Q: What is the starting design, and how does it sit on the target?

The target is a DUF2087 domain-containing protein from Bacillales: MTFIISDKEREQTLKNLFRKGPDGPLDVFPSKEKRKFIVAEHLANRFEIGKAYSEREVNEILKRAYPDYATIRRFFIDYGLMERSYDGRTYMKTERK

The binder is an antibody Fv: VH: QVQLQESGPGLVKPSETLSLTCTVSGFSISNFFWHWVRQAPGKGLEWLGVINGEGRTEYNTPFTSRLTISVDTSKNQFSLKLSSVTAADTAVYYCARGLLPIIDHWGQGTLVTVSS VL: EIVLTQSPDFQSVTPKEKVTITCRASQSVFMQLHWYQQKPDQSPKLLIKHANLLQSGIPSRFSGSGSGTDFTLTINSLEAEDAATYYCQQTRNLPQTFGQGTKLEIK

Predicted structure:
């Protein structure tokens, strides 16, 4: 499934789901896959390019945003927003444009 | 710049053990993930397995009984041993670096022929 | 094990034409699908990672699209140097697997 997302659609989705501001918590995890990707893409901005993270470190950053951080972490890997070592011990943010 | 170079015998007799070494330069083998991939003549790529700098391995299922991958951090090398070879094991063998699961650098490849 | 099936197996192409290669996965790999180029007598080279991210140093005429089970590699204006075999690879599940390859030759 390929996502085609306009800047306006992205901006409106984030405004609706991060009601305390873009750096605050996610109010509800959306049900539609496109909106999940928009949310996950935004949350990936809380991670630094070039830095290696343990699973625990990823969880600590994500739990500030949403209680079910494991679902978000899996979504990062499945959609290539982060990369994970084959043994699950190392995560790195994917360099994107 | 990371460079990988395979070395070892190009001819192995059936039932014997195929043994290859990959020498890594330009980067420490203690980091990242180190793969073996092979390609039979005229065929596609087949992933064999991976090892990290601590010696932890994962092998492709058909090879779990015959394949050993090991690492020697003091020599910046990792190696492959494939026991009980047959003509079906004739292939170009590549060593490779994975930053994580995605392979981003490949060795030159070395042809190993299994023949009497 | 996830099987990747590429199409076509072989294609004879003319320079400057648009070329499309497909890869179909036996189950969803989401965006964990990558493309490699292998020129004759050379090692593979990473072209595209995560379905659509162009690797550094790869010409912009290469692009990728798709998610889930159906993926496409596109070469917008083929150059003679693009004659090679192209492989898709999935990293969603172990063992990592490759497609059978698509060979492009220049007419």
């Amino acid at each position: 499934m390929t996502f085609i997302i306009s800047d306006k659609e992205r901006e409106q989705t984030l405004k609706n789901l991060f009601r305390k501001g873009p750096d605050g918590p996610l109010d509800v995890f959306p049900s539609k896959e496109k909106r999940k990707f928009i949310v996950a893409e935004h949350l990936a901005n809380r991670f630094e390019i070039g830095k290696a993270y343990s699973e625990r470190e990823v969880n600590e950053i994500l739990k500030r945003a949403y209680p079910d951080y494991a679902t978000i972490r899996r979504f990062f890997i499945d959609y290539g927003l982060m990369e994970r070592s084959y043994d699950g011990r190392t995560y790195m943010k994917t360099e994107r444009k | 710049q990371v460079q990988l170079q395979e070395s070892g015998p190009g001819l192995v007799k059936p039932s014997e053990t195929l043994s290859l070494t990959c020498t890594v330069s330009g980067f420490s083998i203690s980091n990242f993930f180190w793969h073996w991939v092979r390609q039979a003549p005229g065929k596609g790529l087949e992933w064999l397995g991976v090892i990290n700098g601590e010696g932890r391995t994962e092998y492709n299922t058909p090879f779990t009984s015959r394949l050993t991958i090991s690492v020697d951090t003091s020599k910046n090398q990792f190696s492959l041993k494939l026991s009980s070879v047959t003509a079906a094991d004739t292939a170009v063998y590549y060593c490779a670096r994975g930053l994580l699961p995605i392979i981003d650098h490949w060795g030159q490849g070395t042809l190993v022929t299994v023949s009497s | 094990e996830i099987v990747l099936t590429q199409s076509p197996d072989f294609q004879s192409v003319t320079p400057k034409e648009k070329v499309t290669i497909t890869c179909r996965a036996s189950q969803s790999v989401f965006m964990q699908l990558h493309w490699y180029q292998q020129k004759p007598d050379q090692s593979p080279k990473l072209l595209i990672k995560h379905a659509n991210l162009l690797q550094s140093g790869i010409p912009s005429r290469f692009s990728g699209s798709g998610s889930g089970t159906d993926f496409t590699l596109t070469i917008n204006s083929l150059e003679a140097e693009d004659a090679a075999t192209y492989y898709c690879q999935q990293t969603r599940n172990l063992p990592q697997t490759f497609g059978q390859g698509t060979k492009l030759e220049i007419k």

A: It has no reliably predicted placement. All structures and binding outcomes here are computed, and none is backed by experiment. H: and L: mark the binder's heavy and light chains, each numbered sequentially, and unprefixed residues belong to the target. Each mutant is compared with the incumbent, the best design so far.

Q: How does L:H50S, in CDR-L2, affect affinity?

A: Predicted affinity decreases. Serine removes the imidazole ring, but without a dependable pose, no lost contact can be named.

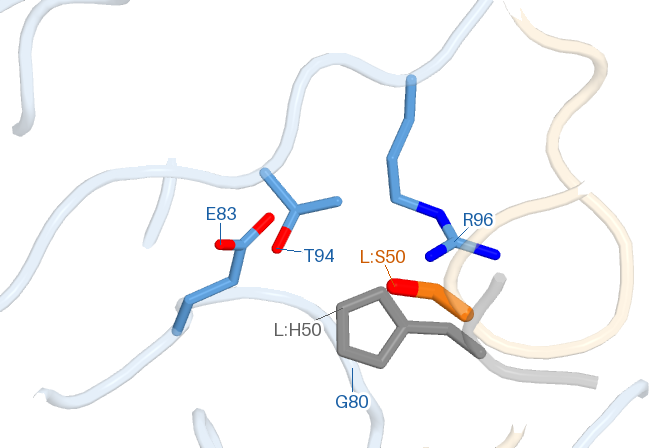
L:H50S is shown with target G80, E83, T94 and R96, the old side chain gray, the new one orange and the target's residues blue. Each close-up shows one of several predicted models, with close polar atoms joined by dashes; the text follows the consensus of the predictions, so the two can differ.

Q: Does H:R56W, in CDR-H2, strengthen binding?

A: No, modelled binding weakens. A flexible cation becomes a bulky aromatic, and the placement stays uncertain.

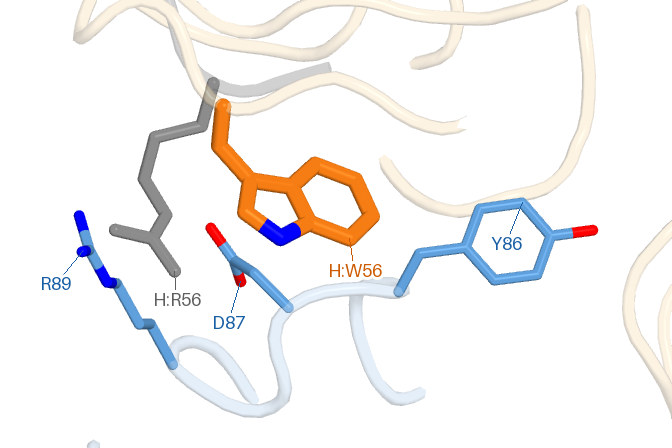
H:R56W is shown with target Y86, D87 and R89.

Q: Would L:F30G, in CDR-L1, compromise the hold?

A: Yes, a looser hold is predicted. Glycine removes a ring and frees the backbone, though whether either matters is unclear.

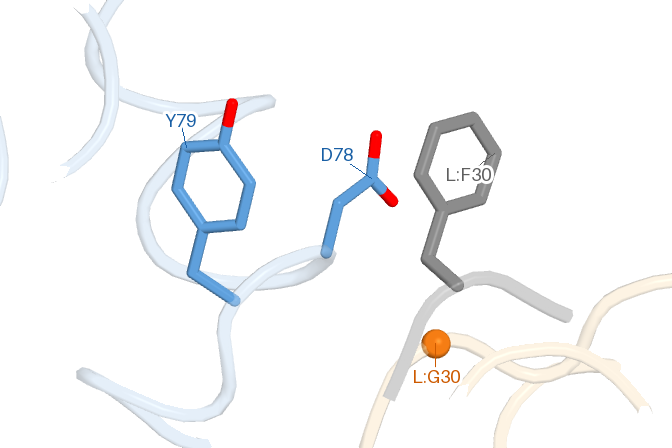
L:F30G is shown with target D78 and Y79.

Q: What does H:F33Y, in CDR-H1, do to affinity?

A: The added hydroxyl has no discernible predicted effect. The pose is still unresolved, and the start remains the incumbent.

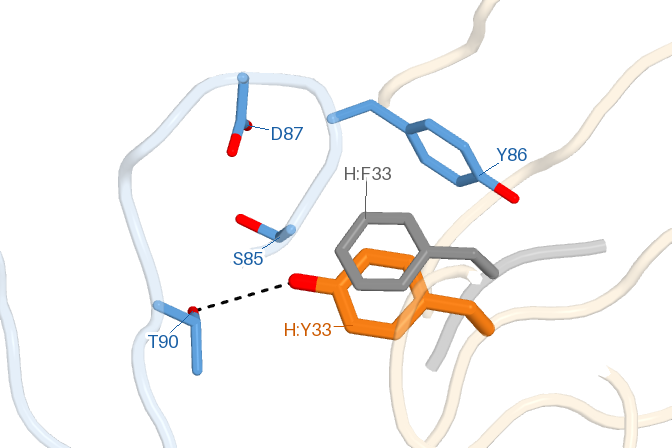
H:F33Y is shown with target S85, Y86, D87 and T90.

Q: Is binding stronger with H:E58I, in CDR-H2?

A: No, it is computed to be weaker. Trading an acid for a branched hydrocarbon yields no trustworthy pose to interpret.

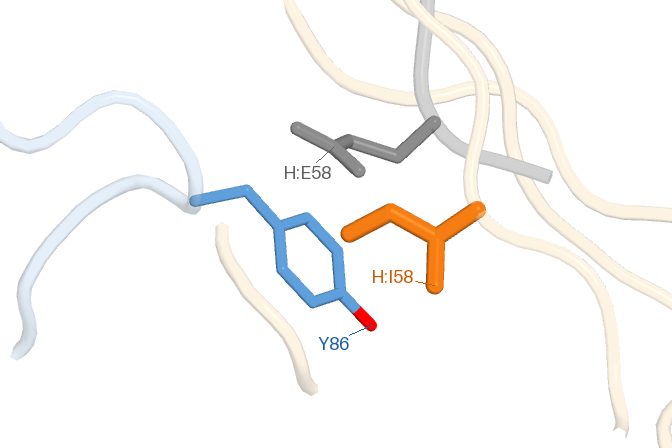
H:E58I is shown with target Y86.

Q: Would L:M31I, in CDR-L1, loosen the hold?

A: Yes, according to the prediction. Isoleucine is branched and less pliable than methionine, but there are no reliable contacts to explain the loss.

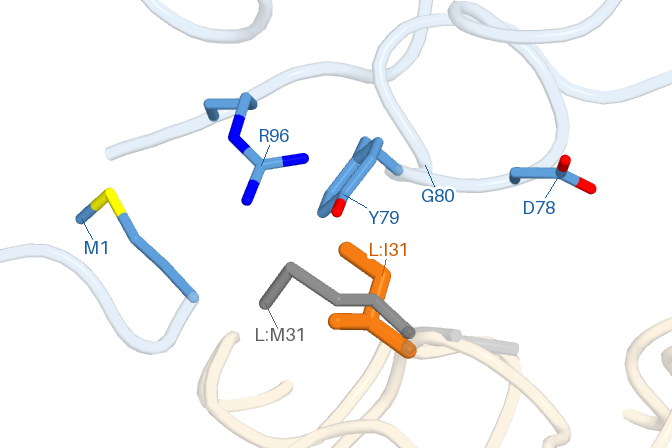
L:M31I is shown with target D78, Y79 and G80.

Q: How does affinity respond to H:E54R, in CDR-H2?

A: Predicted affinity falls. The charge reversal leaves the binder's position in doubt.

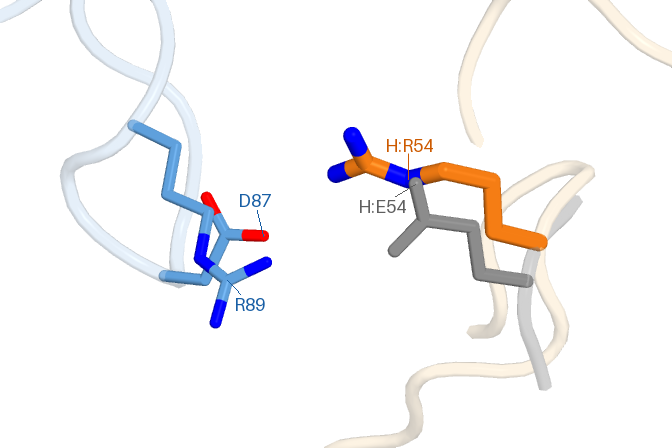
H:E54R is shown with target D87 and R89.

Q: Does L:Q32N, in CDR-L1, strengthen binding?

A: Yes, predicted binding strengthens, and this mutant becomes the incumbent. A credible pose appears, with L:N32 just grazing I77 and D78. The shorter amide may fit more easily, though such faint contacts hardly explain the gain.

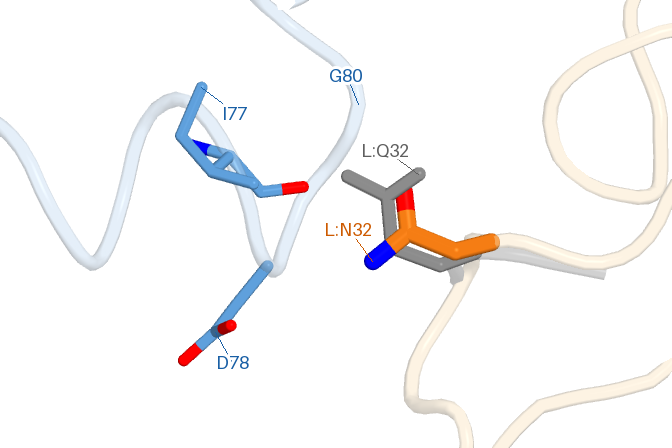
L:Q32N is shown with target I77, D78 and G80.

Q: H:P101, in CDR-H3, rests against Y86. Would H:P101R compromise the hold?

A: Unlikely; the predicted hold tightens greatly, and the mutation is kept. Arginine lies against E83, R84 and Y86 and hydrogen-bonds to the backbones of R84 and S85. The backbones of H:R101 and H:I102 both bond to E83, L:N32 bonds to the I77 backbone, and L:H50 switches from E83 to T94. Proline lacks a backbone NH, so supplying one probably helps engage E83. The new bonds apparently outweigh having a positive charge near R84.

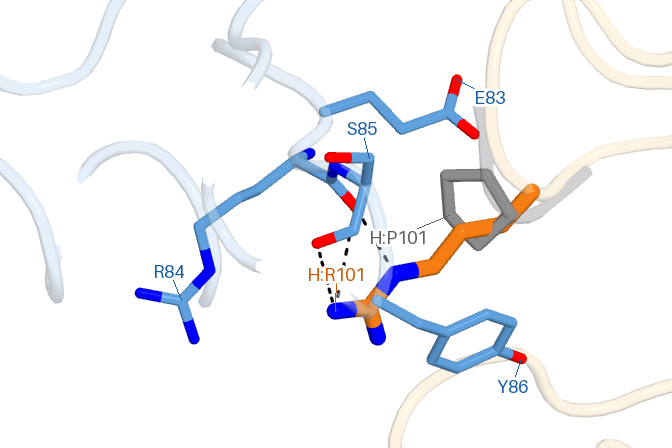
H:P101R is shown with target E83, R84, S85 and Y86.

Q: L:Q96, in CDR-L3, also meets Y86. What is the effect of L:Q96L?

A: Predicted affinity drops sharply. Leucine still touches Y86, and H:V50 joins it, but H:R101 loses its bond to the S85 backbone. This spot may need a polar amide as well as packing.

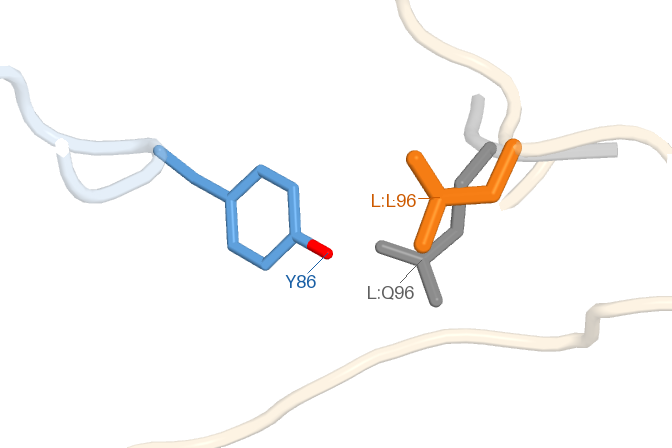
L:Q96L is shown with target Y86.

Q: L:T91, in CDR-L3, only brushes Y86. Does L:T91I strengthen binding?

A: No, modelled binding stays roughly level, so the incumbent stands. Isoleucine hydrogen-bonds to Y86 through its own backbone, suggesting that the new side chain adds little.

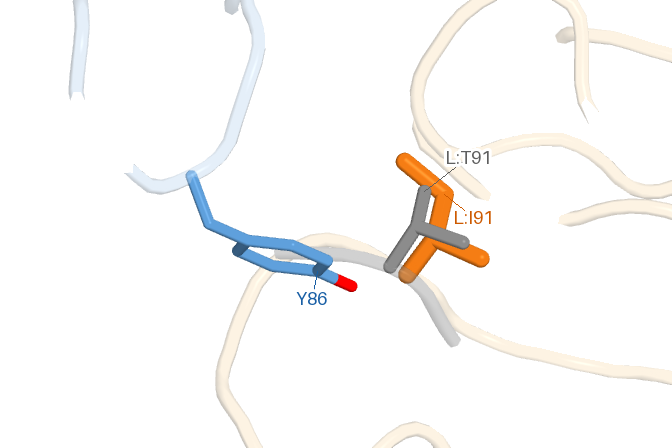
L:T91I is shown with target Y86.

Q: H:L100, in CDR-H3, nestles among E83, R84, T90, Y91 and M92. Would H:L100R compromise the hold?

A: Yes, the predicted loss is severe, and the binder no longer has a dependable pose. A long, charged side chain probably cannot settle into that snug site beside R84.

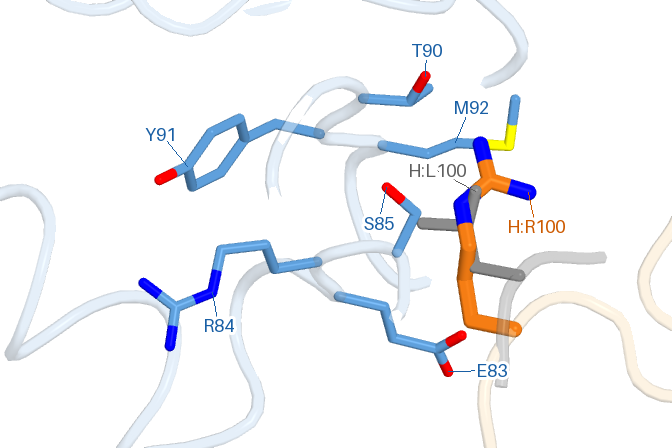
H:L100R is shown with target E83, R84, T90, Y91 and M92.

Q: L:L94, in CDR-L3, leans on Y86. How does L:L94V affect affinity?

A: Computed affinity decreases. Valine keeps contact with Y86 and H:V50 gains it, but H:L100 parts from Y91. The shorter side chain may shift how the binder sits.

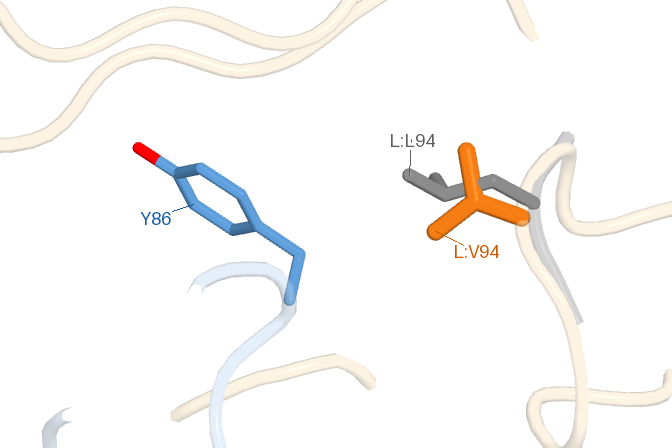
L:L94V is shown with target Y86.

Q: L:L53, in CDR-L2, lies against R96. Does L:L53Q strengthen binding?

A: No, it is predicted to weaken. Glutamine still meets R96 and hydrogen-bonds to T94 and the G80 backbone, while L:H50 loses its T94 bond. The new bonds may not repay the cost of stripping water from the amide.

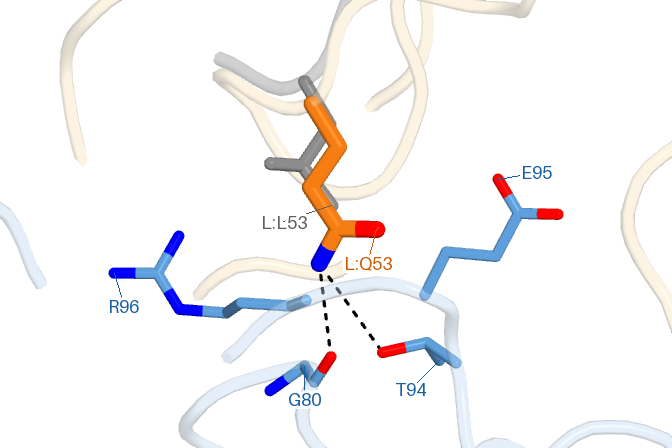
L:L53Q is shown with target G80, T94, E95 and R96.

Q: H:I102, in CDR-H3, touches E83 and offers it a backbone hydrogen bond. Would H:I102R loosen the hold?

A: Yes, a weaker hold is expected. Arginine keeps that bond and forms a salt bridge with E83, and the light chain gains links to E95 and R96. However, L:N32 loses its bond to I77, and L:H50 its bond to T94. Accommodating the long side chain may cost more than the charge pairing returns.

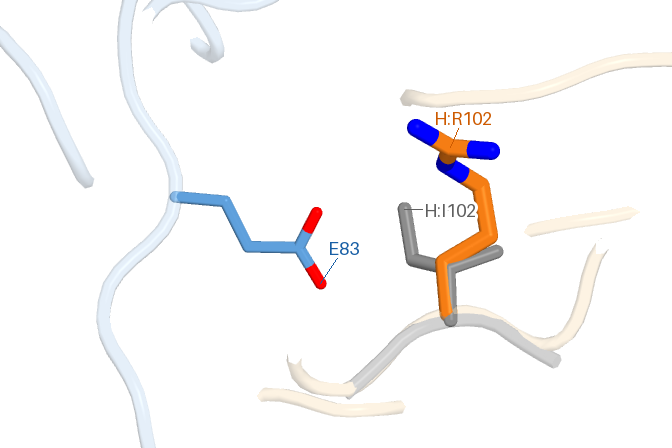
H:I102R is shown with target E83.

Q: Back at L:Q96, which packs against Y86, what does L:Q96Y do?

A: Predicted affinity falls steeply. Tyrosine scarcely reaches Y86, which now meets H:F33, H:V50 and H:N52, while CDR-H3 loses its packing with Y91 and bonds to S85 and E83. Taken with leucine, this suggests the site suits glutamine's slim, polar shape.

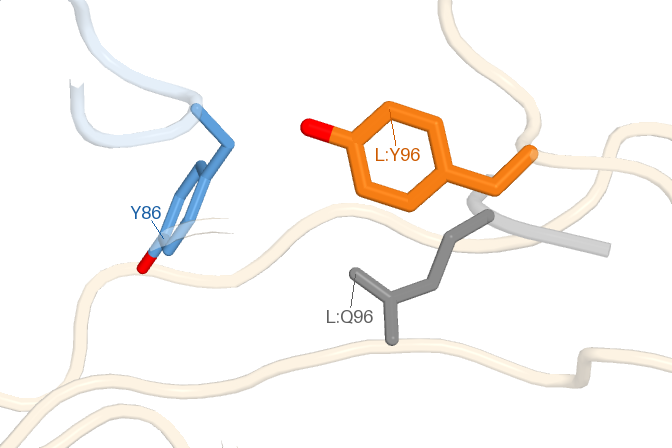
L:Q96Y is shown with target Y86.

Q: H:I102 still has its packing and backbone bond with E83. Does H:I102T strengthen binding?

A: Yes, predicted binding strengthens, making this the incumbent. Threonine bonds to E83 through both backbone and hydroxyl. H:L99 now packs against E83 and the H:L100 backbone bonds to it, although some contacts with S85, D78 and T94 lapse. A small donor probably lets the loop close around the carboxylate better than isoleucine or arginine does.

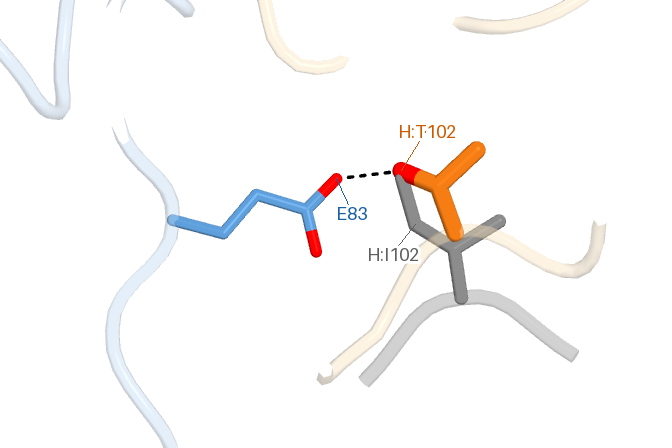
H:I102T is shown with target E83.

Q: L:M31, in CDR-L1, touches Y79 and shares a backbone-to-backbone bond with D78. Would L:M31F compromise the hold?

A: Yes, the modelled hold weakens. Phenylalanine contacts M1, Y79, G80 and R96, but the D78 bond disappears. H:E58 leaves Y86, and E83 loses the H:L99 packing and H:L100 backbone bond. The rigid ring may nudge the binder out of position.

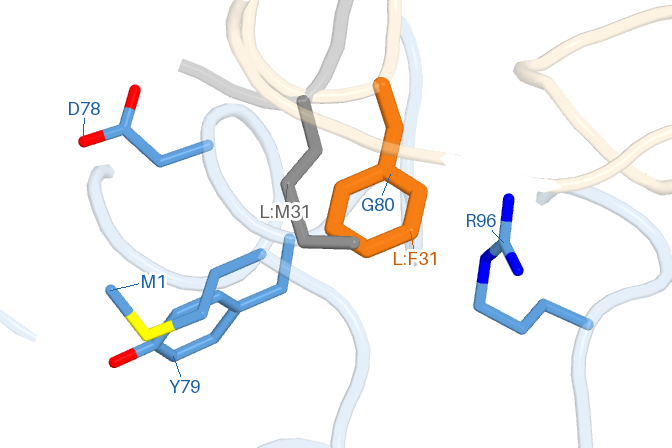
L:M31F is shown with target M1, D78, Y79, G80 and R96.

Q: Which design ranks best overall?

A: L:Q32N + H:P101R + H:I102T, which has a confidently modelled interface and is predicted to bind far better than the start.

Its sequence is: VH: QVQLQESGPGLVKPSETLSLTCTVSGFSISNFFWHWVRQAPGKGLEWLGVINGEGRTEYNTPFTSRLTISVDTSKNQFSLKLSSVTAADTAVYYCARGLLRTIDHWGQGTLVTVSS VL: EIVLTQSPDFQSVTPKEKVTITCRASQSVFMNLHWYQQKPDQSPKLLIKHANLLQSGIPSRFSGSGSGTDFTLTINSLEAEDAATYYCQQTRNLPQTFGQGTKLEIK

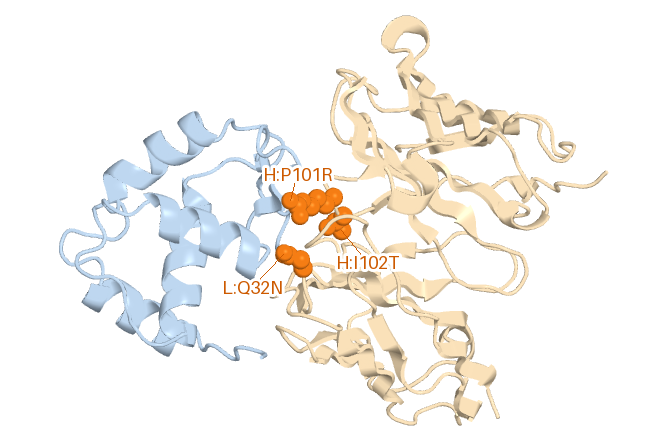
The whole complex is shown with the target pale blue, the binder pale orange and the side chains that differ from the start as orange spheres.

Q: What does this target want from a binder?

A: The predictions favor a CDR-H3 that surrounds the strand residue E83 with hydrogen bonds: leucine at H:100 to pack across the strands, arginine at H:101 to reach the R84 backbone, and small, polar threonine at H:102. Around the loop residue Y86, they favor the amide of L:Q96 and the full length of L:L94. Near the helical stretch from I77 to Y79, they favor a short amide at L:32 and flexible methionine at L:31, with L:F30 against D78 and L:R92 salt-bridged to it. L:H50 adds a bond to E83, and nonpolar L:L53 rests on R96.

They disfavor proline at H:101, arginine at H:100 or H:102, leucine or tyrosine at L:96, and isoleucine or phenylalanine at L:31. An added hydrogen bond or salt bridge is no assurance of better predicted binding when contacts elsewhere give way.